# Computed Substitution Trials of an Antibody Fv Against a 4Fe-4S Binding Protein

## Sequences and binding site

Target, a 4Fe-4S binding protein (possibly one domain of it): MASAGFDKEFSLKRCEVFVNEEFCKGCGICVHFCPREAIVLSEDFNSKGVNVPVPAHMEKCTGCRLCELYCPDFAIAVQEVT

Starting antibody Fv, heavy and light chains: VH: QVQLQESGPGLVAPSQSLSITCTVSGFSLTRYVVNWVRQPPGKGLEWLGMIWPGGTTGYNSALKSRLSISKDNSKSQVFLKMNSLHTDDTARYYCARSTGTSMKYWGQGTTLTVSS VL: DIVLTQSPASLSASVGETVTITCRASGNADGFLAWYQQKQGKSPQLLVYYADDLGDGVPSRFSGSGSGTQYSLKINSLQPEDFGSYYCQHSGLFTSTFGGGTKLEIK

Predicted complex (target, then binder):
Amino acid sequence: MASAGFDKEFSLKRCEVFVNEEFCKGCGICVHFCPREAIVLSEDFNSKGVNVPVPAHMEKCTGCRLCELYCPDFAIAVQEVT
Amino acid sequence: QVQLQESGPGLVAPSQSLSITCTVSGFSLTRYVVNWVRQPPGKGLEWLGMIWPGGTTGYNSALKSRLSISKDNSKSQVFLKMNSLHTDDTARYYCARSTGTSMKYWGQGTTLTVSS
Amino acid sequence: DIVLTQSPASLSASVGETVTITCRASGNADGFLAWYQQKQGKSPQLLVYYADDLGDGVPSRFSGSGSGTQYSLKINSLQPEDFGSYYCQHSGLFTSTFGGGTKLEIK
């Protein structure tokens, strides 16, 4: 079977997102362009009164960094972790 | 349960203005983009515009001068306004919530007829 | 703004056939391309998002593919309930657009 040669350890790689809530204005652009829908806006307002991106389905994240690229406030970053 | 419901005047004279309301439930307007889309009888879908959680709007460039989208988060309502109506604006008007870049949840639509 | 050109505009096919509908973008859509089915008198329903991901509850006989400017929707083994209209859609930052549509009719 073709998957027998697949690198299992590479497939276990996962990503986390870091949100600097001091910079985030709750615009939602990062959520909109997340192609796998790994992040959503929070249900509750934070201390600044905005909904911020949260990692609701990070198992879907491919590490594409589009959220990081499109954020106009430089408030979100992607980090590969193990 | 996510639901969207459009309500509008049904019949409007040419040159007048349109106001349609989308009432949403099951989600907050502070978390999701809402779109407006129309469909003339027997024709295809035409995207009109969107409003973002923070209130920024985007519009179909061909219609931008006549469109205004706003919302009231506390009432769970999104508003479409269109000025200088023509008979060509006769269509079914939908609101739809984005999930990512696509529109998973749609209202049933409301029909607008522009006729003298 | 990106313009989406769907082809064919109409298509006749029999139950059990496989059909393909195409959507060409005037610029790179970066995979942000969705497909919708609309049956007579109903609201559109999402079939495919991000070029090739099936929406919830969508039968596996539907598949999307493509990248850049060229995208396709394939329907294997057509069923009676698959006849209707199909639209592609692209979303940019503050704009969205639909293709002109494809009417799929029973032969």
């Amino acid at each position: 079977m073709a998957s027998a040669g697949f690198d299992k350890e590479f497939s276990l790689k996962r990503c986390e997102v870091f949100v600097n809530e001091e910079f985030c204005k709750g615009c939602g652009i990062c959520v909109h362009f997340c192609p796998r829908e790994a992040i959503v806006l929070s249900e509750d307002f934070n201390s600044k009164g905005v909904n911020v991106p949260v990692p609701a389905h990070m198992e879907k994240c491919t590490g594409c960094r589009l959220c990081e690229l499109y954020c106009p406030d430089f408030a979100i970053a992607v980090q590969e972790v193990t | 349960q996510v639901q969207l419901q459009e309500s509008g005047p049904g019949l409007v004279a040419p040159s007048q203005s349109l106001s349609i309301t989308c009432t949403v439930s099951g989600f907050s307007l502070t978390r999701y983009v809402v779109n407006w889309v129309r469909q003339p009888p027997g024709k295809g879908l035409e995207w009109l515009g969107m409003i973002w959680p923070g209130g920024t709007t985007g519009y179909n460039s061909a219609l931008k001068s006549r469109l205004s989208i706003s919302k009231d988060n506390s009432k769970s309502q999104v508003f479409l306004k269109m000025n200088s109506l023509h008979t060509d604006d006769t269509a079914r008007y939908y609101c739809a919530r984005s999930t990512g870049t696509s529109m998973k949840y749609w209202g049933q639509g409301t029909t607008l007829t522009v006729s003298s | 703004d990106i313009v989406l050109t769907q082809s064919p505009a109409s298509l006749s096919a029999s139950v059990g056939e496989t059909v393909t509908i195409t959507c060409r973008a005037s610029g790179n859509a970066d995979g942000f391309l969705a497909w919708y089915q609309q049956k007579q008198g109903k609201s559109p329903q999402l079939l495919v998002y991000y070029a090739d991901d099936l929406g919830d509850g969508v039968p596996s006989r539907f598949s999307g593919s493509g990248s850049g400017t060229q995208y396709s929707l394939k329907i294997n083994s057509l069923q009676p309930e698959d006849f209707g209209s199909y639209y592609c859609q692209h979303s940019g930052l503050f704009t969205s657009t639909f293709g002109g549509g494809t009417k799929l009719e029973i032969k």

Structures and outcomes alike were computed from modelled complexes; nothing was measured. Numbering ran sequentially along each chain. Proteins of this family hold iron-sulphur clusters through cysteines.

The modelled site ran from the target's Gly26-Cys27-Gly28 loop through the helix containing Ile29, His32 and Phe33 to the loop at Pro35, Arg36 and Glu37. A strand at Val40 and Leu41 and the loop after it formed a second edge. The heavy chain covered the first loop, His32 and the strand edge, while the light chain covered Phe33, Pro35 and Arg36. Each trial below was compared with the parent, meaning the best design so far.

## Heavy CDR-H2 and neighbouring loops

Trial 1 combined heavy p.Trp52Tyr in CDR-H2 with light p.Gly92Arg in CDR-L3. Heavy Trp52 packed against the target's Gly28, Ile29 and His32, whereas light Gly92 made only marginal contact with His32 and Phe33. The binder bearing both substitutions was predicted to outperform the parent by a large margin, and it became the new parent. Tyr52 kept all three of Trp52's contacts, and Arg92 stayed marginal, near Phe33. A smaller aromatic ring evidently still suited this patch, but the pair's gain could not be divided between the two changes.

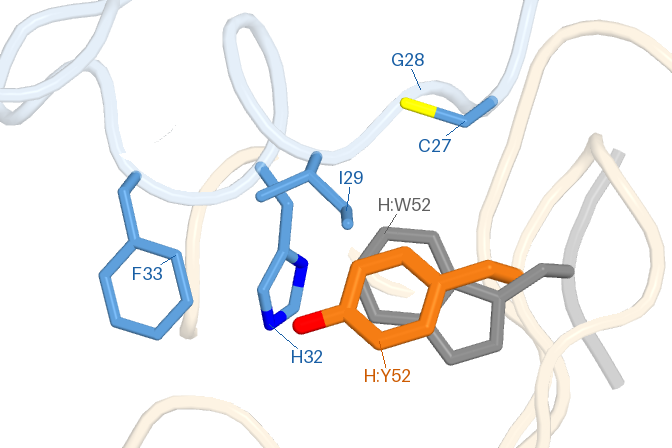
Close-up of heavy p.Trp52Tyr with target residues Cys27, Gly28, Ile29, His32 and Phe33; the old side chain is gray, the new one orange and the target's residues blue. The close-ups each come from a single predicted structure, whose polar contacts are dashed; the text follows the consensus of the predictions, so the two can differ.

Trial 2 combined heavy p.Pro53Leu with light p.Ser91Pro and p.Leu93Val. In the parent, heavy Pro53 packed on the target's Cys27, Gly28 and Leu41, light Leu93 packed on Phe33 and Tyr70, and light Ser91 lay at the margin near Phe33. Together the substitutions appeared strongly detrimental to predicted binding, and the parent was retained. The new side chains were not placed reliably, so their contacts could not be read, nor could the loss be assigned to any one of them.

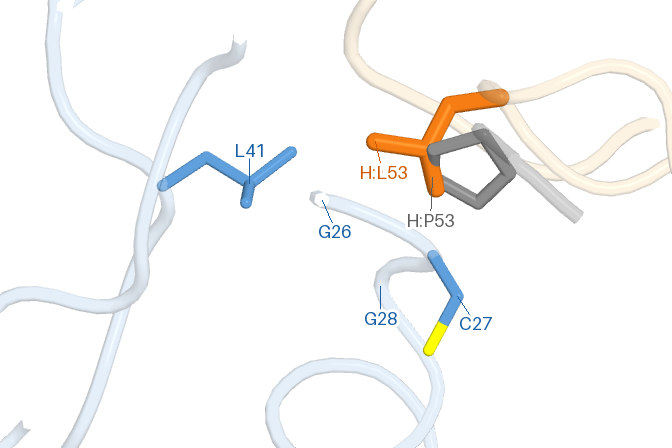
Close-up of heavy p.Pro53Leu with target residues Gly26, Cys27, Gly28 and Leu41.

Trial 3 combined heavy p.Thr30Ala in CDR-H1 with light p.Tyr50Arg and p.Asp53Asn in CDR-L2. Heavy Thr30 packed on the target's Phe45 and hydrogen-bonded to Asn51. Light Tyr50 packed on Pro35 and Arg36, and light Asp53 formed a salt bridge with Arg36. Predicted affinity for the target decreased greatly relative to the parent, which stayed in place. The modelled positions of the new residues were too uncertain to interpret. One likely contributor was the loss of negative charge at light 53, since neutral Asn cannot form a salt bridge with Arg36.

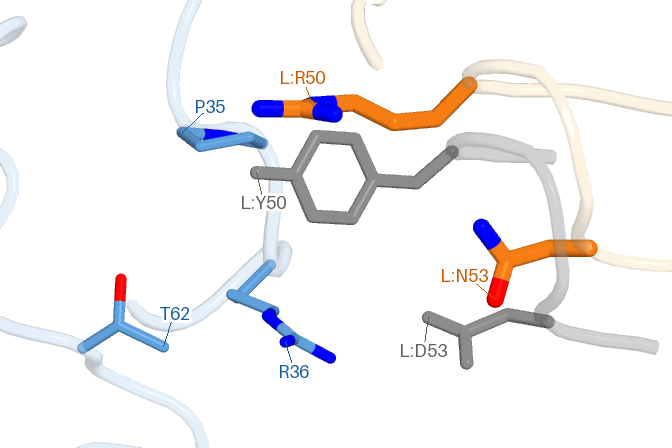
Close-up of light p.Tyr50Arg and p.Asp53Asn with target residues Pro35, Arg36 and Thr62.

Trial 4 combined heavy p.Val33Gln in CDR-H1 with heavy p.Tyr52Ser. Val33 packed on the target's His32, and Tyr52 covered Gly28, Ile29 and His32. Next to the parent, the double variant was predicted to bind the target far worse, and it was not carried forward. Neither new side chain had a dependable position. Small, polar Ser probably could not replace the broad contact of an aromatic ring, although the Val33 change may also have contributed.

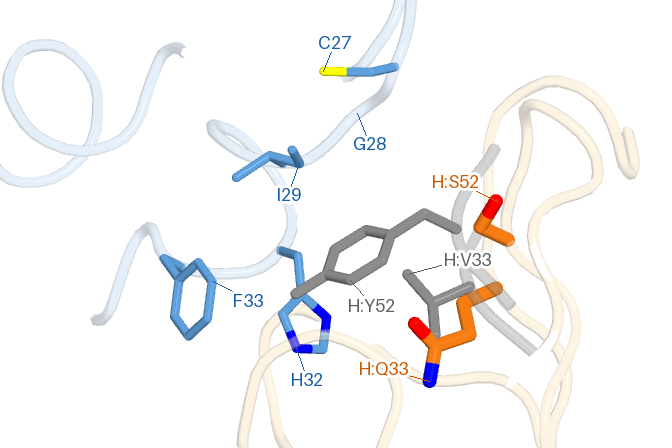
Close-up of heavy p.Tyr52Ser and p.Val33Gln with target residues Cys27, Gly28, Ile29, His32 and Phe33.

Trial 5 combined heavy p.Tyr52Phe, heavy p.Lys104Arg in CDR-H3 and light p.Ala51Thr in CDR-L2. Tyr52 still packed on the target's Gly28, Ile29 and His32, while heavy Lys104 and light Ala51 had no steady target contact. For this binder, the three substitutions together were predicted to help binding, and all were carried into the new parent. Phe52 kept Ile29 and His32, Arg104 formed a salt bridge with Glu37, and Thr51 packed on Ala4. The opposite charges of Arg104 and Glu37 offer a plausible reason, but the trial did not isolate that pair.

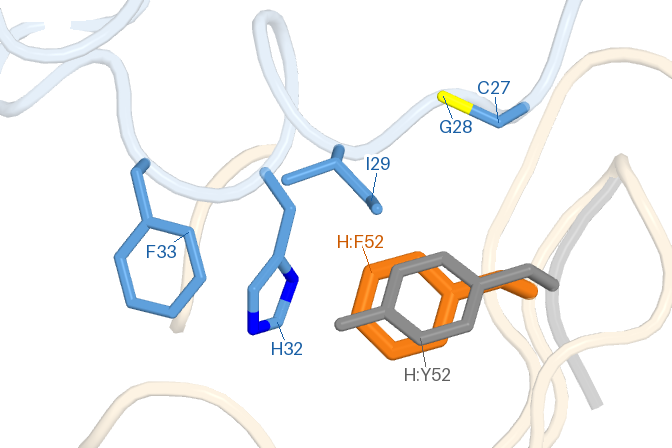
Close-up of heavy p.Tyr52Phe with target residues Cys27, Gly28, Ile29, His32 and Phe33.

Trial 6 tested heavy p.Phe52Glu alone. Phe52 lay against the target's Ile29 and His32. The Glu52 binder was predicted to underperform the parent, which therefore remained unchanged. Glu52 packed on His32 and hydrogen-bonded to it, but contact with Ile29 was gone. The new polar contact probably did not make up for the lost hydrophobic, aromatic surface.

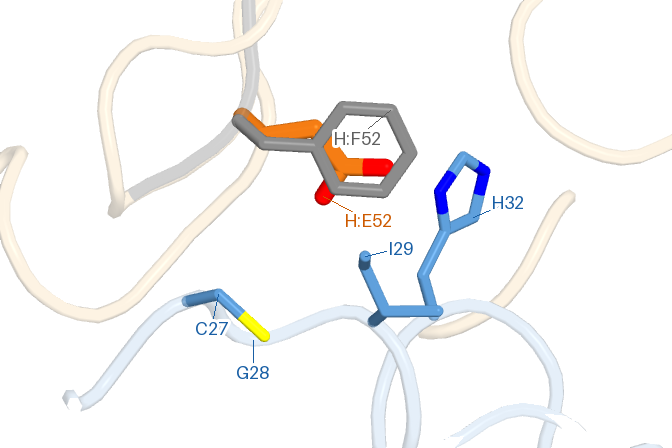
Close-up of heavy p.Phe52Glu with target residues Cys27, Gly28, Ile29 and His32.

Trial 7 combined heavy p.Gly54Phe in CDR-H2 with light p.Leu93Ala in CDR-L3. The backbone of heavy Gly54 hydrogen-bonded to the backbone of the target's Cys27, and light Leu93 sat at the edge of His32, Phe33 and Tyr70. The pair appeared strongly detrimental to predicted binding, and the parent was kept. Phe54 packed on Cys27 without the backbone bond, and Ala93 retained only slight contact with Phe33. One change added bulk and the other removed it, and the contacts did not show which mattered more.

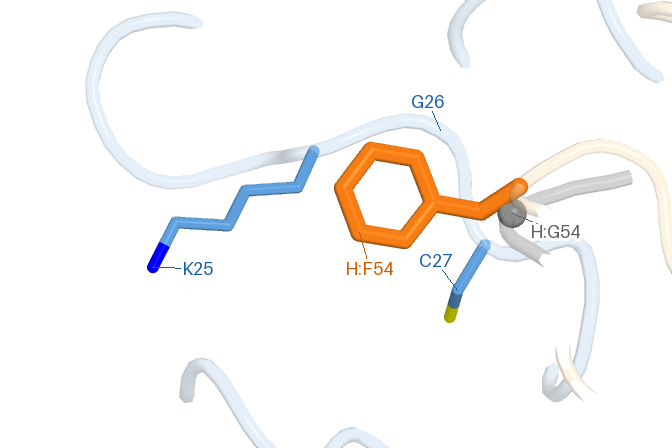
Close-up of heavy p.Gly54Phe with target residues Lys25, Gly26 and Cys27.

## Light CDR-L2 at Pro35 and Arg36

Trial 8 combined heavy p.Thr30Ser with light p.Tyr50Leu. Heavy Thr30 hydrogen-bonded to the target's Asn51, and light Tyr50 packed on Pro35 and Arg36. With the parent as reference, predicted affinity fell greatly, and neither change was kept. The new side chains could not be located with confidence. Leu is hydrophobic but lacks an aromatic ring, which may explain part of the loss.

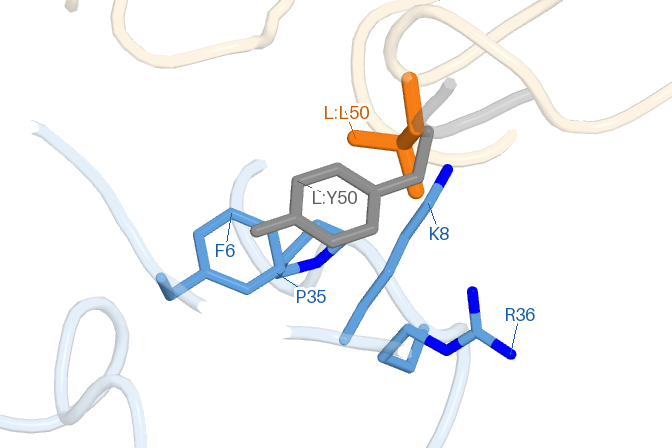
Close-up of light p.Tyr50Leu with target residues Phe6, Lys8, Pro35 and Arg36.

Trial 9 examined light position 50 on its own, with p.Tyr50Val. The parent's Tyr50 again covered the target's Pro35 and Arg36. Next to the parent, the Val50 variant was predicted to bind the target far worse, so Tyr50 stayed. Val50 packed on Pro35 only, and its backbone hydrogen-bonded to Lys8. The salt bridge between light Asp52 and Arg36 also disappeared. The smaller, non-aromatic side chain probably covered too little of this surface.

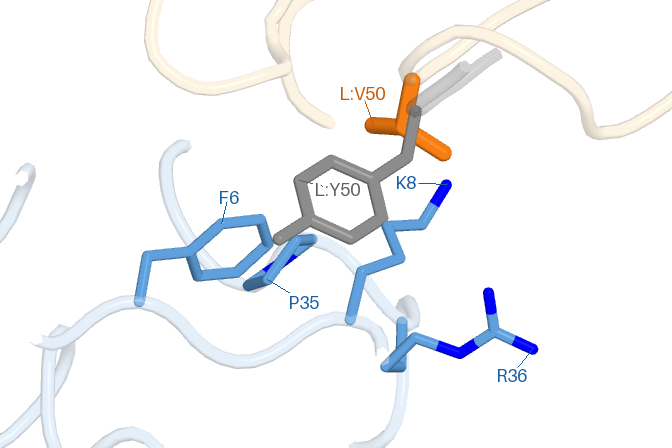
Close-up of light p.Tyr50Val with target residues Phe6, Lys8, Pro35 and Arg36.

## Heavy CDR-H3 and CDR-H1

Trial 10 combined heavy p.Gly100Lys and p.Arg104His, both in CDR-H3. The backbone of Gly100 hydrogen-bonded to the target's His32, and Arg104 formed a salt bridge with Glu37. For this binder, the pair was predicted to hinder binding severely, and the parent was unaltered. Lys100 kept a backbone bond with His32, packed on Pro35, Arg36 and Glu37, and took over the salt bridge to Glu37, while His104 had no steady contact. The new salt bridge thus replaced an old one, and placing positive Lys against positive Arg36 was probably unfavourable.

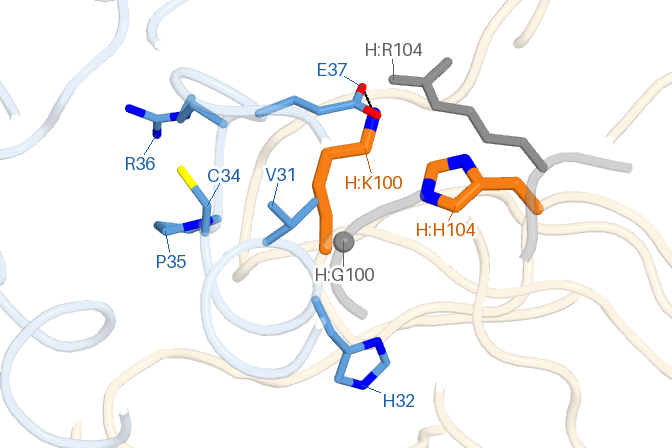
Close-up of heavy p.Gly100Lys and p.Arg104His with target residues Val31, His32, Cys34, Pro35, Arg36 and Glu37.

Trial 11 combined heavy p.Arg31Tyr in CDR-H1, heavy p.Gly100Gln and light p.Gly31Thr in CDR-L1. The side chain of heavy Arg31 hydrogen-bonded to the backbone of the target's Leu41 and Ser42 and packed around Glu43 and Asn51. Heavy Gly100 held its backbone bond to His32, and light Gly31 made slight contact with Gly5. The triple variant was predicted to underperform the parent by a wide margin and was set aside. None of the new residues was positioned reliably. Loss of Arg31's positive charge near Glu43 may have contributed, but the three effects could not be separated.

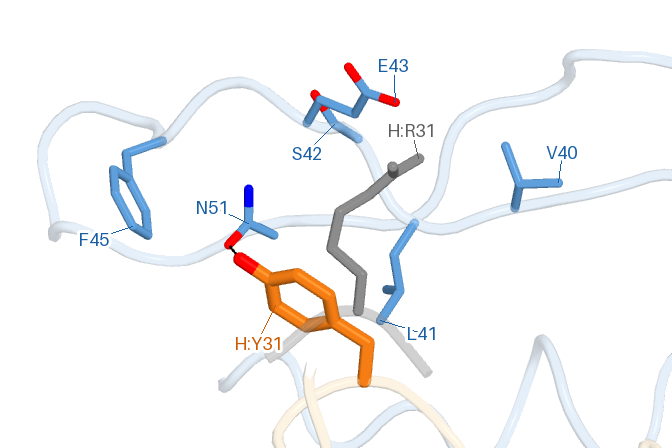
Close-up of heavy p.Arg31Tyr with target residues Val40, Leu41, Ser42, Glu43, Phe45 and Asn51.

## Light-chain loops and the heavy-chain edge

Trial 12 tested light p.Thr51Tyr alone. Thr51 packed on the target's Ala4. The substitution appeared beneficial to predicted binding, and Tyr51 entered the new parent. Its own contact was slight, at Arg36, but light Asp53 gained a salt bridge with Lys60. That pairing of opposite charges might have helped; Tyr51's direct contacts did not account for the gain.

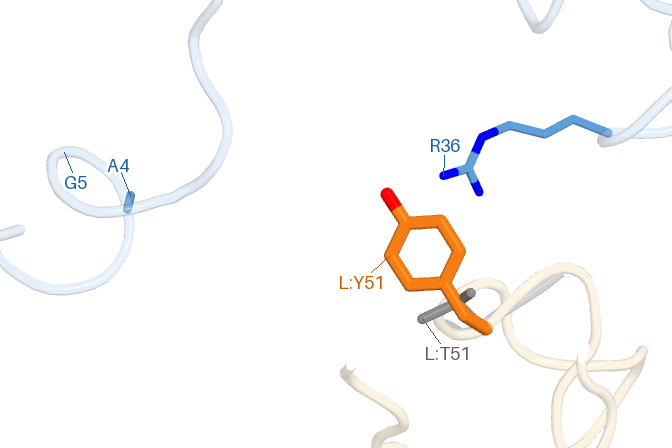
Close-up of light p.Thr51Tyr with target residues Ala4, Gly5 and Arg36.

Trial 13 combined heavy p.Gly54Val with light p.Phe32Tyr in CDR-L1 and light p.Arg92Ser. Heavy Gly54 shared its backbone bond with the target's Cys27, light Phe32 packed on Phe33, Pro35 and Leu66, and light Arg92 grazed Phe33. Predicted affinity was about maintained relative to the parent, which was kept. Val54 packed on Gly26 and Cys27 but lost the backbone bond. Tyr32 kept Phe32's packing and added a side-chain hydrogen bond to the backbone of Phe33, while Ser92 remained marginal. The Asp53-Lys60 salt bridge was also lost, so gains and losses may have offset one another.

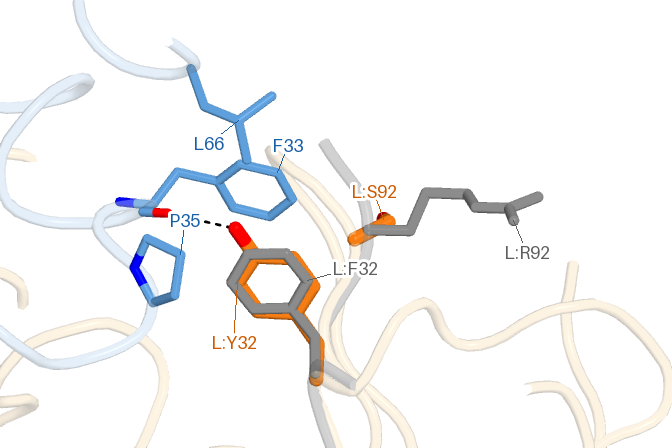
Close-up of light p.Phe32Tyr and p.Arg92Ser with target residues Phe33, Pro35 and Leu66.

Trial 14 combined heavy p.Gly100Arg and p.Arg104Lys. As before, Gly100 offered a backbone bond to the target's His32, and Arg104 a salt bridge to Glu37. Next to the parent, this variant was predicted to bind the target worse, and it was not adopted. Arg100 kept the backbone bond, packed on Glu37 and hydrogen-bonded through its side chain to the backbone of Pro35, but it lay close to Arg36. Lys104 had no steady contact. Repulsion between the like charges of Arg100 and Arg36 probably offset some of the new contacts.

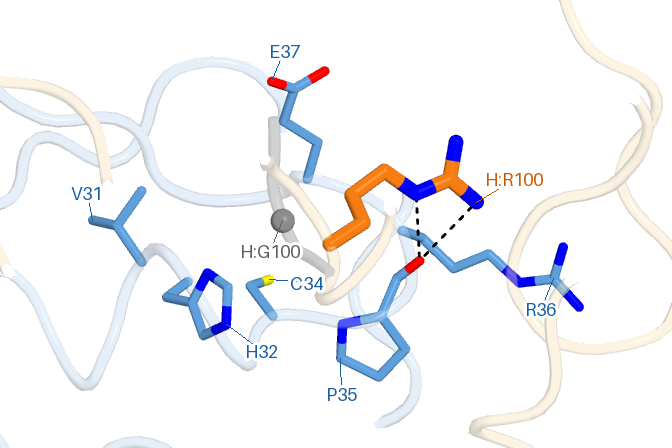
Close-up of heavy p.Gly100Arg with target residues Val31, His32, Cys34, Pro35, Arg36 and Glu37.

Trial 15 combined light p.Phe32Tyr and p.Tyr51Leu. Phe32 packed on the target's Phe33, Pro35 and Leu66, and Tyr51 touched Arg36 slightly. For this binder, the pair was predicted to hinder binding, and the parent stood. Tyr32 again kept the packing and bonded to the backbone of Phe33, but Leu51 had no steady contact, and the Asp53-Lys60 salt bridge was lost. Since Tyr32 had been tolerated in trial 13, Leu51 was the likelier source of the loss, though this was not isolated.

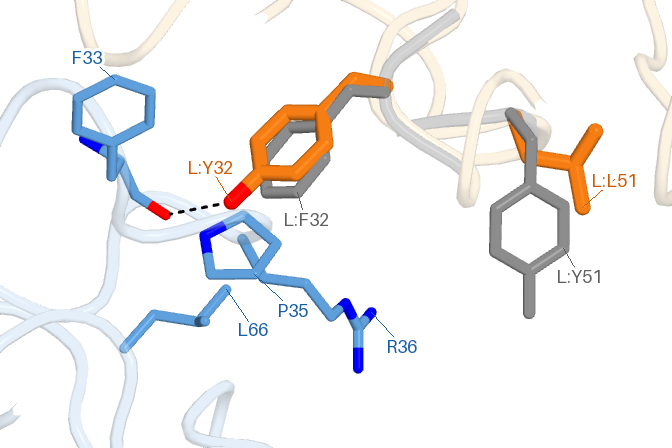
Close-up of light p.Phe32Tyr and p.Tyr51Leu with target residues Phe33, Pro35, Arg36 and Leu66.

Trial 16 combined heavy p.Arg31Ser with light p.Tyr50Asp. Arg31 held the backbone of the target's Leu41 and Ser42, and Tyr50 covered Pro35 and Arg36. The double variant was predicted to underperform the parent by a large margin, so neither substitution was retained. The new side chains had no trustworthy placement. Short, uncharged Ser probably could not reproduce Arg31's reach, and Asp50 lacked an aromatic ring despite carrying a charge opposite to that of Arg36.

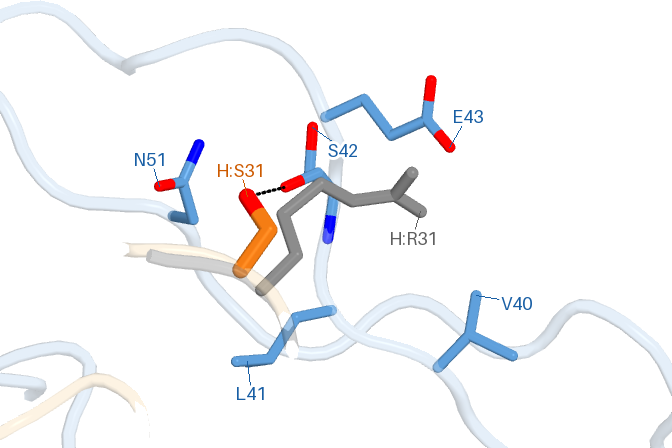
Close-up of heavy p.Arg31Ser with target residues Val40, Leu41, Ser42, Glu43 and Asn51.

## The final design

The best design was the parent established in trial 12. Relative to the start, it carried heavy p.Trp52Phe and p.Lys104Arg and light p.Ala51Tyr and p.Gly92Arg, and its predicted binding was far better.

Final antibody Fv, heavy and light chains: VH: QVQLQESGPGLVAPSQSLSITCTVSGFSLTRYVVNWVRQPPGKGLEWLGMIFPGGTTGYNSALKSRLSISKDNSKSQVFLKMNSLHTDDTARYYCARSTGTSMRYWGQGTTLTVSS VL: DIVLTQSPASLSASVGETVTITCRASGNADGFLAWYQQKQGKSPQLLVYYYDDLGDGVPSRFSGSGSGTQYSLKINSLQPEDFGSYYCQHSRLFTSTFGGGTKLEIK

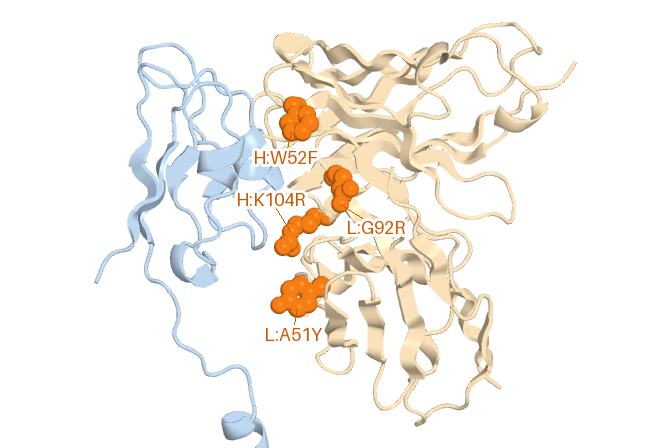
The whole final complex, with the target pale blue, the binder pale orange and the side chains that differ from the start shown as orange spheres.

## What this target wants from a binder

The predictions favored an aromatic side chain at heavy 52, against Ile29 and His32. Tyr and Phe both appeared in improved designs, Glu alone was worse, and Ser failed alongside another change. They also favored Tyr at light 50, over Pro35 and Arg36: Val alone was far worse, and Arg, Leu and Asp each failed in combinations.

Charge mattered around these rings. Light Asp52 and Asp53 paired with Arg36, and heavy Arg104 paired with Glu37. Keeping those charges was favored, although Asp53 and Arg104 were changed only alongside other residues. Heavy Arg31 was best left to hold the backbone at Leu41 and Ser42; Tyr and Ser both failed there, again in combinations.

Heavy Gly100 was best kept small. Lys, Arg and Gln all accompanied losses, and the two positive residues met Arg36, a clash of charge to avoid. Light 51 favored Tyr over Thr, for reasons the contacts only partly showed. Light 32 accepted Phe or Tyr, both able to pack on Phe33, Pro35 and Leu66. Heavy Gly54 tolerated Val in one combination, while Phe there accompanied a large loss. Heavy Thr30, Val33 and Pro53 were never tested alone, so the case for keeping them is weaker.